# Side-chain replacements in a minibinder against serine O-acetyltransferase

The target was serine O-acetyltransferase from Microbacteriaceae.

Target sequence: MDLQGNVTAGTGAASLTPGAVLRTVLTARYSAVFLYRLSQRTGRWLPFLAGLIKQFNQFLTGADLAWQSSAGSGLVLFHPSGVVIGPDVRLGRDCKIQQGVTLGGLGSSHGAPPASPTIGNRVAVGAGARVIGKIELADDCEVGANAVVTKSGPAGWVAVGIPATWRARSEHRQPQ

Starting binder sequence: SIIDIKFYNSTDEDRERFRDYLLSIGFTQENEVIYRNDDGYVVALMLLYGGDSWYIDLIIARQ

Structure prediction before any mutation:
């Protein structure tokens, strides 16, 4: 699942030829996702070692992907550099994440553990965006580059700006 | 333009100090994260967890 999604993103082809597979395995985007999945499997039995795999992944690719988070199949990190996925973040299937994106819990003065975002299926998050706090992004949402999202969003909507506002995706645009 | 500054190994006390400073120079707090002033500046002040530690992510933008 992850290999095929990442091969398509890297080559534009859905087929799994030996050359396409090799190029994909050697690219930073597949390496980041592969090591993320490895760290998650390792963390079930050996949490310390999972932490080391996460640190190694971050050293190699620039992506800080907490092994305690979850993501459905088909995760694509187009450019893993600067991506942060915090612990307890949940992503659905076929999410696409650009460079410099942060998905994480928001800390507070009250000391409570931060609740992290829940992100649905087929959500696309643009470069440098922050999706922060105990919020839900429904399926098929889009988050614009550099947006700071602190509120939940309905299915298929687009978040843009700092702070982000949600807009319906429609064939006929509405005045804001 | 957007300015993005990170302060690694930060505490909630550090975030509160940043908040107090923003308030002292004319920002008003819109919500838990967002601060605005009368000159069109918006600041997002976030305490986040990554890299096995807490860090402050401070984003400054002009509307």

All structures and binding effects were computed, not measured, and may be mistaken.

## Contacts along target residues 106–109 and near target Lys54

The first mutant, Trp54Glu, removed a binder ring that rested against target Gly107. It was predicted to bind more weakly than the starting design, which remained the current lead. Glu54 hydrogen-bonded to target Ser108, but binder Asp12 lost its bond to the target Ser109 backbone. A small polar contact probably could not replace the broad indole surface.

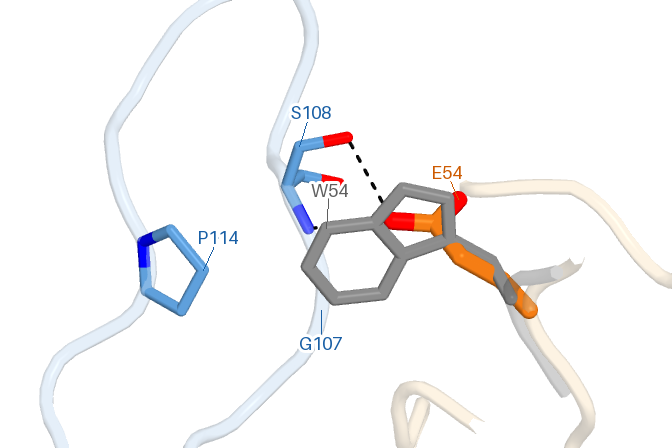
Trp54Glu, with the old side chain gray, the new one orange, and target Gly107, Ser108 and Pro114 blue. In every panel, a dashed line is a polar contact in that particular model; the text goes by what most predictions agree on, which may be fewer bonds.

Tyr49Trp + Asp52Gln altered a tyrosine lying against target Pro87 and an aspartate that formed a salt bridge with target Lys54 and a hydrogen bond with Gln55. The mutant ranked worse. Trp49 still met the proline, but neutral Gln52 only grazed its partners, and binder Gly51 lost its backbone bond to target Asp64. The missing charge pair may have contributed.

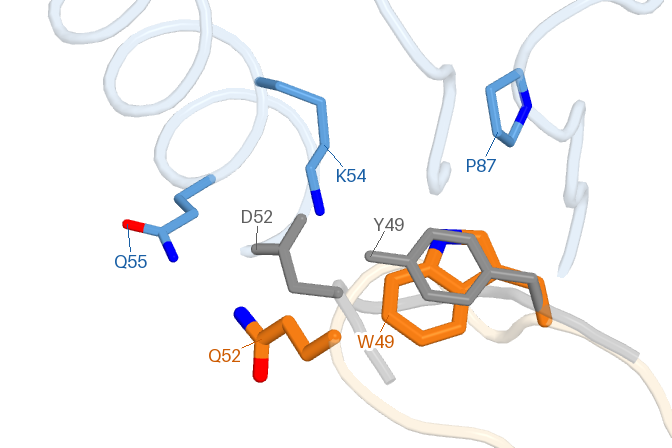
Tyr49Trp + Asp52Gln beside target Lys54, Gln55 and Pro87.

In Val33Leu + Tyr55Phe, the valine had contacted target Leu106 and Thr150, while the tyrosine had just brushed target Val84 and Thr102. This was a poorer predicted binder. Phe55 settled against Val84, but Leu33 kept only Leu106, which gained binder Leu48 as a partner while losing Glu32 and Met46. The longer leucine may have disturbed local packing.

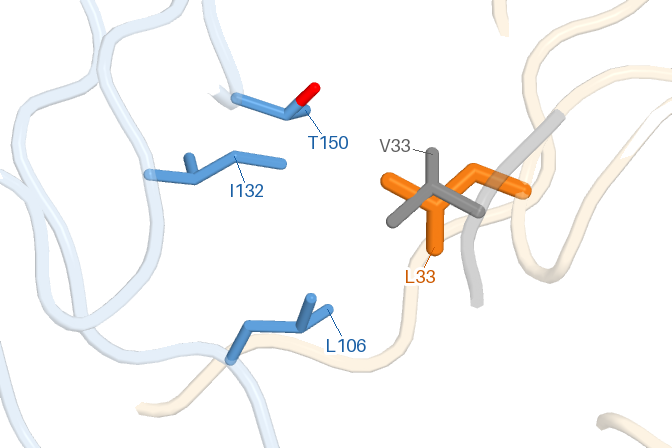
Val33Leu with target Leu106, Ile132 and Thr150.

Leu48Arg replaced a leucine in the binder's third strand that sat against target Ile132. It was predicted to weaken binding greatly, and no reliable bound arrangement emerged. A long, charged side chain was probably ill suited to this hydrophobic spot.

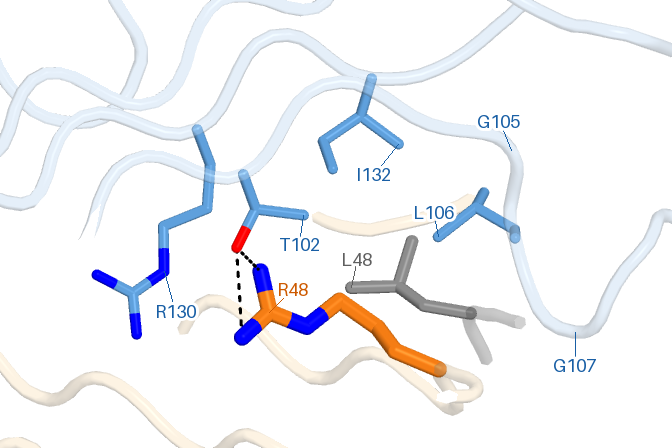
Leu48Arg among target residues including Leu106, Arg130 and Ile132.

## Around target Thr150, Ile162 and Pro163

Asn31Phe + Val42Thr changed a loop residue at the edge of target Thr150 and a strand residue touching target Ile162. The pair ranked worse than the current lead. Phe31 reached target Lys151 and Thr42 retained Ile162, but binder Glu32 and Val33 lost target Leu106 and Thr150, respectively. The new ring may have shifted its loop unfavorably.

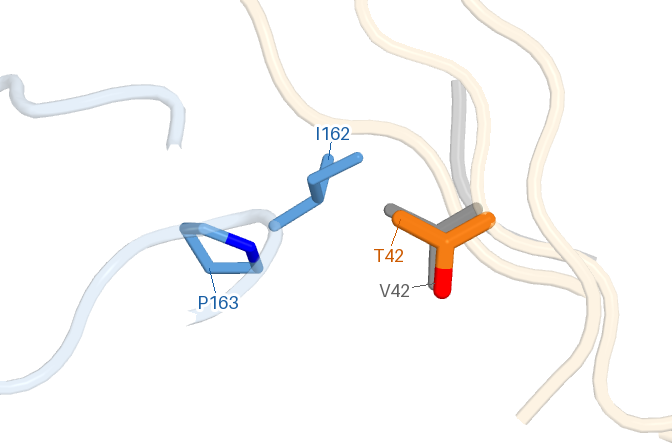
Val42Thr next to target Ile162 and Pro163.

Ala44Leu + Gln63Glu replaced an alanine that scarcely reached target Val148 and a glutamine hydrogen-bonded to the target Ile162 backbone. Weaker binding was predicted. Leu44 contacted target Val148, Ile162 and Pro163, yet the hydrogen bond disappeared, as did packing between binder Ile2 and target Asn146 and between binder Tyr49 and target Pro87. The added hydrophobic contact apparently did not offset the losses.

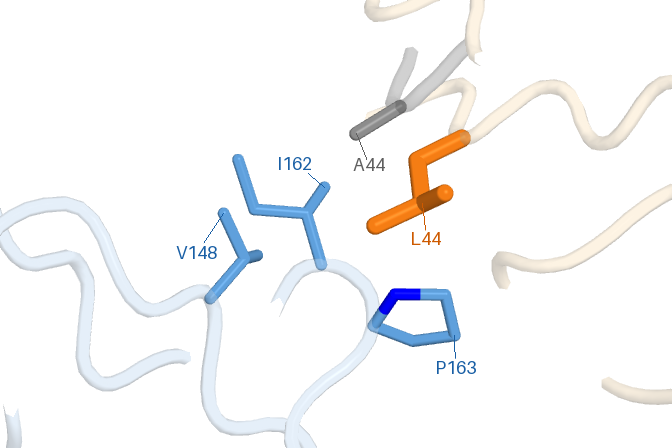
Ala44Leu facing target Val148, Ile162 and Pro163.

Val42Leu + Asp57Gln + Gln63Met altered two partners of target Ile162, along with the aspartate that formed a salt bridge to target Arg130. This mutant was a far poorer predicted binder and could not be placed on the target with confidence. Removing both a charge pair and a hydrogen-bonding side chain was a plausible cause, although no replacement could be singled out.

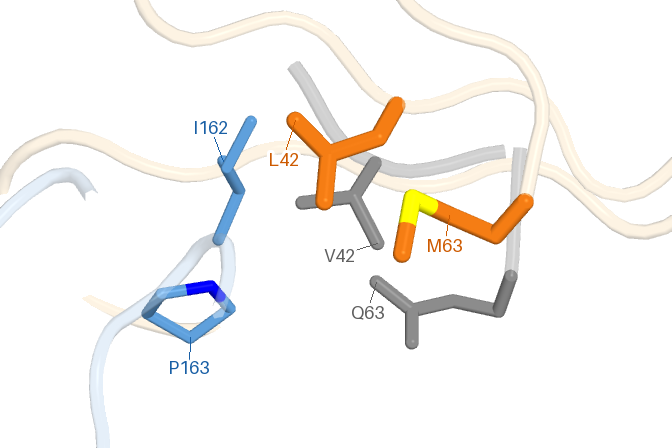
Val42Leu + Gln63Met near target Ile162 and Pro163.

## Around target Leu106, Arg130 and Ile132

Lys6Asn + Glu32Lys + Val33Ala removed a positive charge near target Arg130 and changed two loop residues touching target Leu106, the valine also meeting Thr150. Predicted binding was essentially unchanged, and the current lead was kept. Asn6 had no stable contact and Lys32 only skimmed Leu106, which Ala33 retained. New contacts from binder Asn31 and Ile34 to target Thr150 may have balanced the losses.

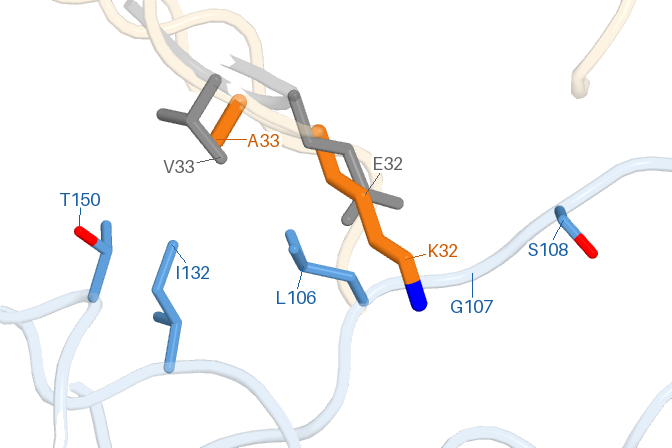
Glu32Lys + Val33Ala with target residues including Leu106 and Thr150.

Before the replacements Ile2Met + Glu32Leu + Leu47Ala, the isoleucine touched target Asn146 and Ile162, the glutamate target Leu106, and the leucine target Gly107. The mutant was predicted to bind more weakly. Met2 kept both partners and Ala47 preserved a backbone hydrogen bond to Gly107, but packing diminished at positions 32 and 47, a likely source of the decline.

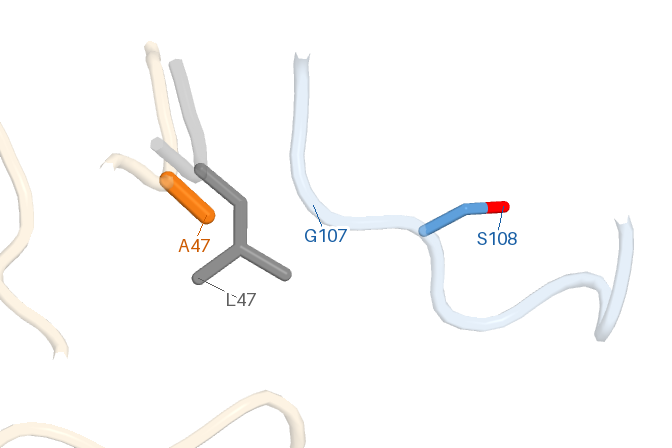
Leu47Ala alongside target Gly107 and Ser108.

Arg15Gln + Leu48Ser changed a helix residue in marginal contact with target Ser109 and the leucine resting on target Ile132. It ranked far worse. Neither new residue held a stable target contact, and binder Met46 lost target Leu106. Together with Leu48Arg, this suggested that position 48 needed a hydrophobic side chain, although the serine was not tested alone.

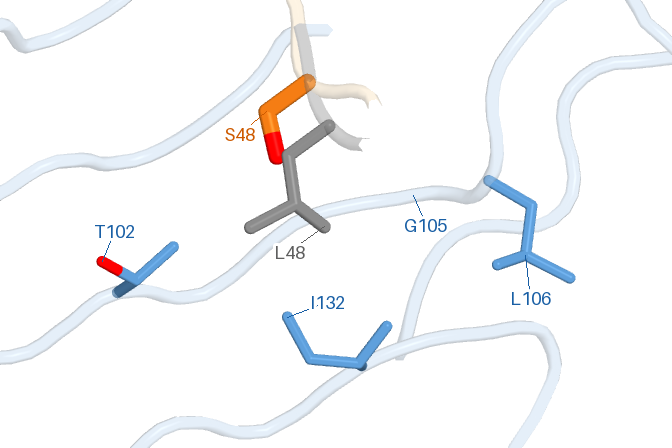
Leu48Ser with target Thr102, Gly105, Leu106 and Ile132.

Arg15Tyr + Glu32Asn + Asp57Ser replaced the arginine bordering target Ser109, the glutamate on target Leu106 and the aspartate paired with target Arg130. The combination was predicted to weaken binding. Tyr15 found no lasting partner, Asn32 hardly reached Leu106, and Ser57 offered Arg130 only a hydrogen bond. Both mutants lacking Asp57 thus ranked worse, consistent with a role for its charge.

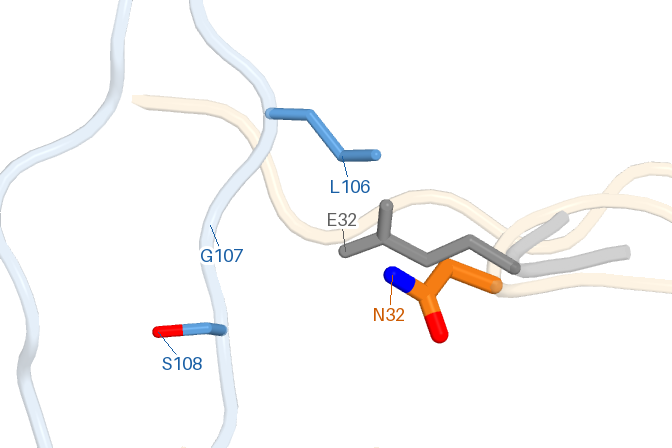
Glu32Asn beside target Leu106, Gly107 and Ser108.

## The binder's 51 loop and second strand

Val42Thr + Leu47Tyr + Gly51Ser changed the residues lying on target Ile162 and Gly107, plus a loop glycine whose backbone bonded to target Asp64. The mutant was predicted to bind more tightly and became the current lead. Thr42 and Tyr47 kept their predecessors' contacts, while Ser51 added hydrogen bonds to target Lys54 and Asp64 and nestled against Lys54 and Ala66. Binder Tyr49 also gained a backbone bond to target Gly105. The small hydroxyl side chain plausibly suited its charged neighbors, but its effect was not isolated.

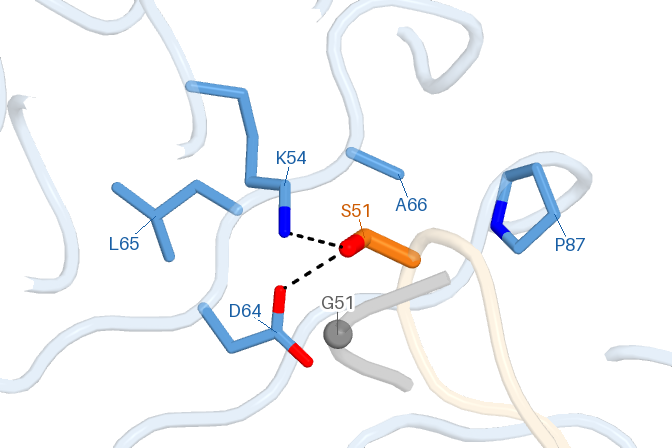
Gly51Ser near target Lys54, Asp64 and Ala66, with the old binder overlaid on the new pose.

Ile34Phe enlarged a second-strand residue that had touched target Pro163. It gave a better predicted binder and was carried forward. Phe34 kept the proline and extended to target Val148 and Thr150, so the ring probably covered this largely nonpolar patch more fully.

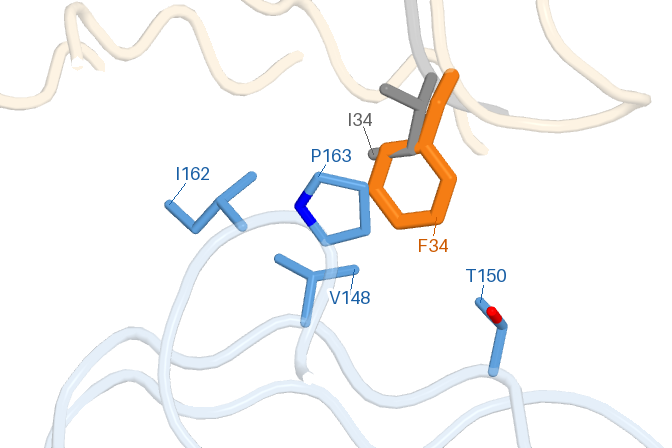
Ile34Phe with target Val148, Thr150, Ile162 and Pro163.

## The binder's sheet opposite target Arg130 and Gly107

Asp4Lys + Lys6Trp + Tyr49Arg replaced an aspartate salt-bridged to target Arg130, the lysine near that arginine, and a tyrosine against target Pro87 and Pro114. It ranked about level with the current lead and was not adopted. Lys4 hydrogen-bonded to target Asn146 and the Gly128 backbone, Trp6 grazed Arg130, and Arg49 preserved the tyrosine's contacts. The new bonds and removal of Lys6 may have compensated for reversing a charge beside Arg130.

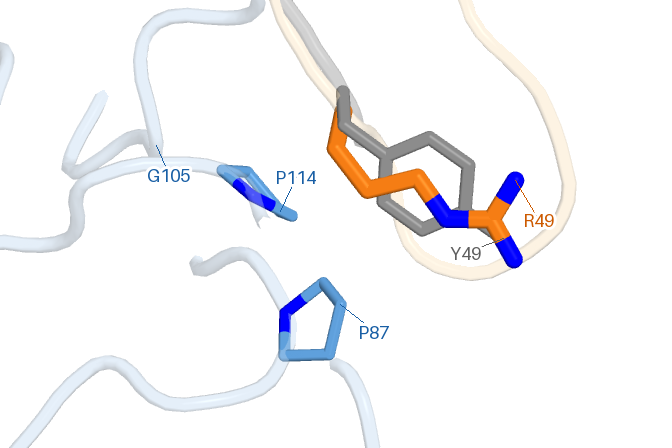
Tyr49Arg with target Pro87, Gly105 and Pro114.

Tyr47Leu restored the original residue where tyrosine had lain along target Gly107, Ser108 and Ser109. Predicted binding hardly changed, and Tyr47 stayed. Leu47 lacked that packing but kept the backbone bond to Gly107, suggesting that the ring had contributed little to the earlier gain.

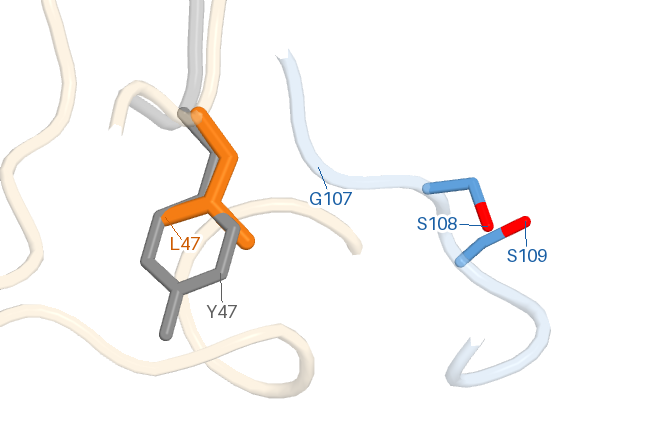
Tyr47Leu along target Gly107, Ser108 and Ser109.

Lys6Arg + Tyr55Phe changed the lysine near target Arg130 and the tyrosine in glancing contact with target Val84 and Thr102. The pair was predicted to strengthen binding and became the current lead. Arg6 hydrogen-bonded to Thr102 despite remaining near a like charge, and Phe55 packed against Val84, perhaps fitting better without a hydroxyl. Either could have helped, since neither was tested alone and Phe55 had also appeared in a mutant that ranked worse.

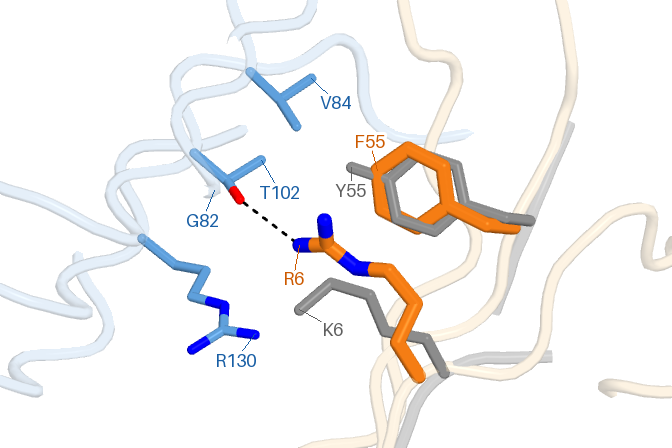
Lys6Arg + Tyr55Phe with target Gly82, Val84, Thr102 and Arg130.

## The whole interface

The best design carried Lys6Arg + Ile34Phe + Val42Thr + Leu47Tyr + Gly51Ser + Tyr55Phe. It ranked far better than the starting design, and its interface was modelled with confidence.

Final binder sequence: SIIDIRFYNSTDEDRERFRDYLLSIGFTQENEVFYRNDDGYTVALMYLYGSDSWFIDLIIARQ

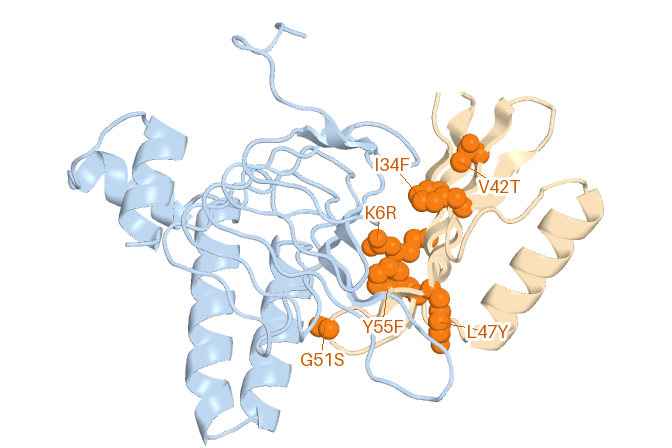
The final complex, with the target pale blue, the binder pale orange, and side chains differing from the start as orange spheres.

The predictions favored a binder strand whose backbone bonded to target Gly107 and Gly105 through positions 47 and 49, both of which accepted more than one large side chain. Between them, hydrophobic Leu48 against target Leu106 and Ile132 appeared especially important. An aromatic ring at binder position 34, covering target Val148, Thr150 and Pro163, gave the only gain traced to a single replacement.

Evidence from combined replacements favored a small hydrogen-bonding residue at binder position 51, acidic residues at 52 and 57 facing target Lys54 and Arg130, and glutamine at 63 for the target Ile162 backbone. Binder Arg6 and Phe55 were favored as a pair near target Thr102 and Val84, whereas the Asp4 salt bridge was dispensable in one combination.

The predictions argued most strongly against polar or charged residues at binder position 48. They also disfavored exchanging binder Trp54 for glutamate and, less certainly, neutralizing Asp52 or Asp57 or adding bulk that displaced existing contacts.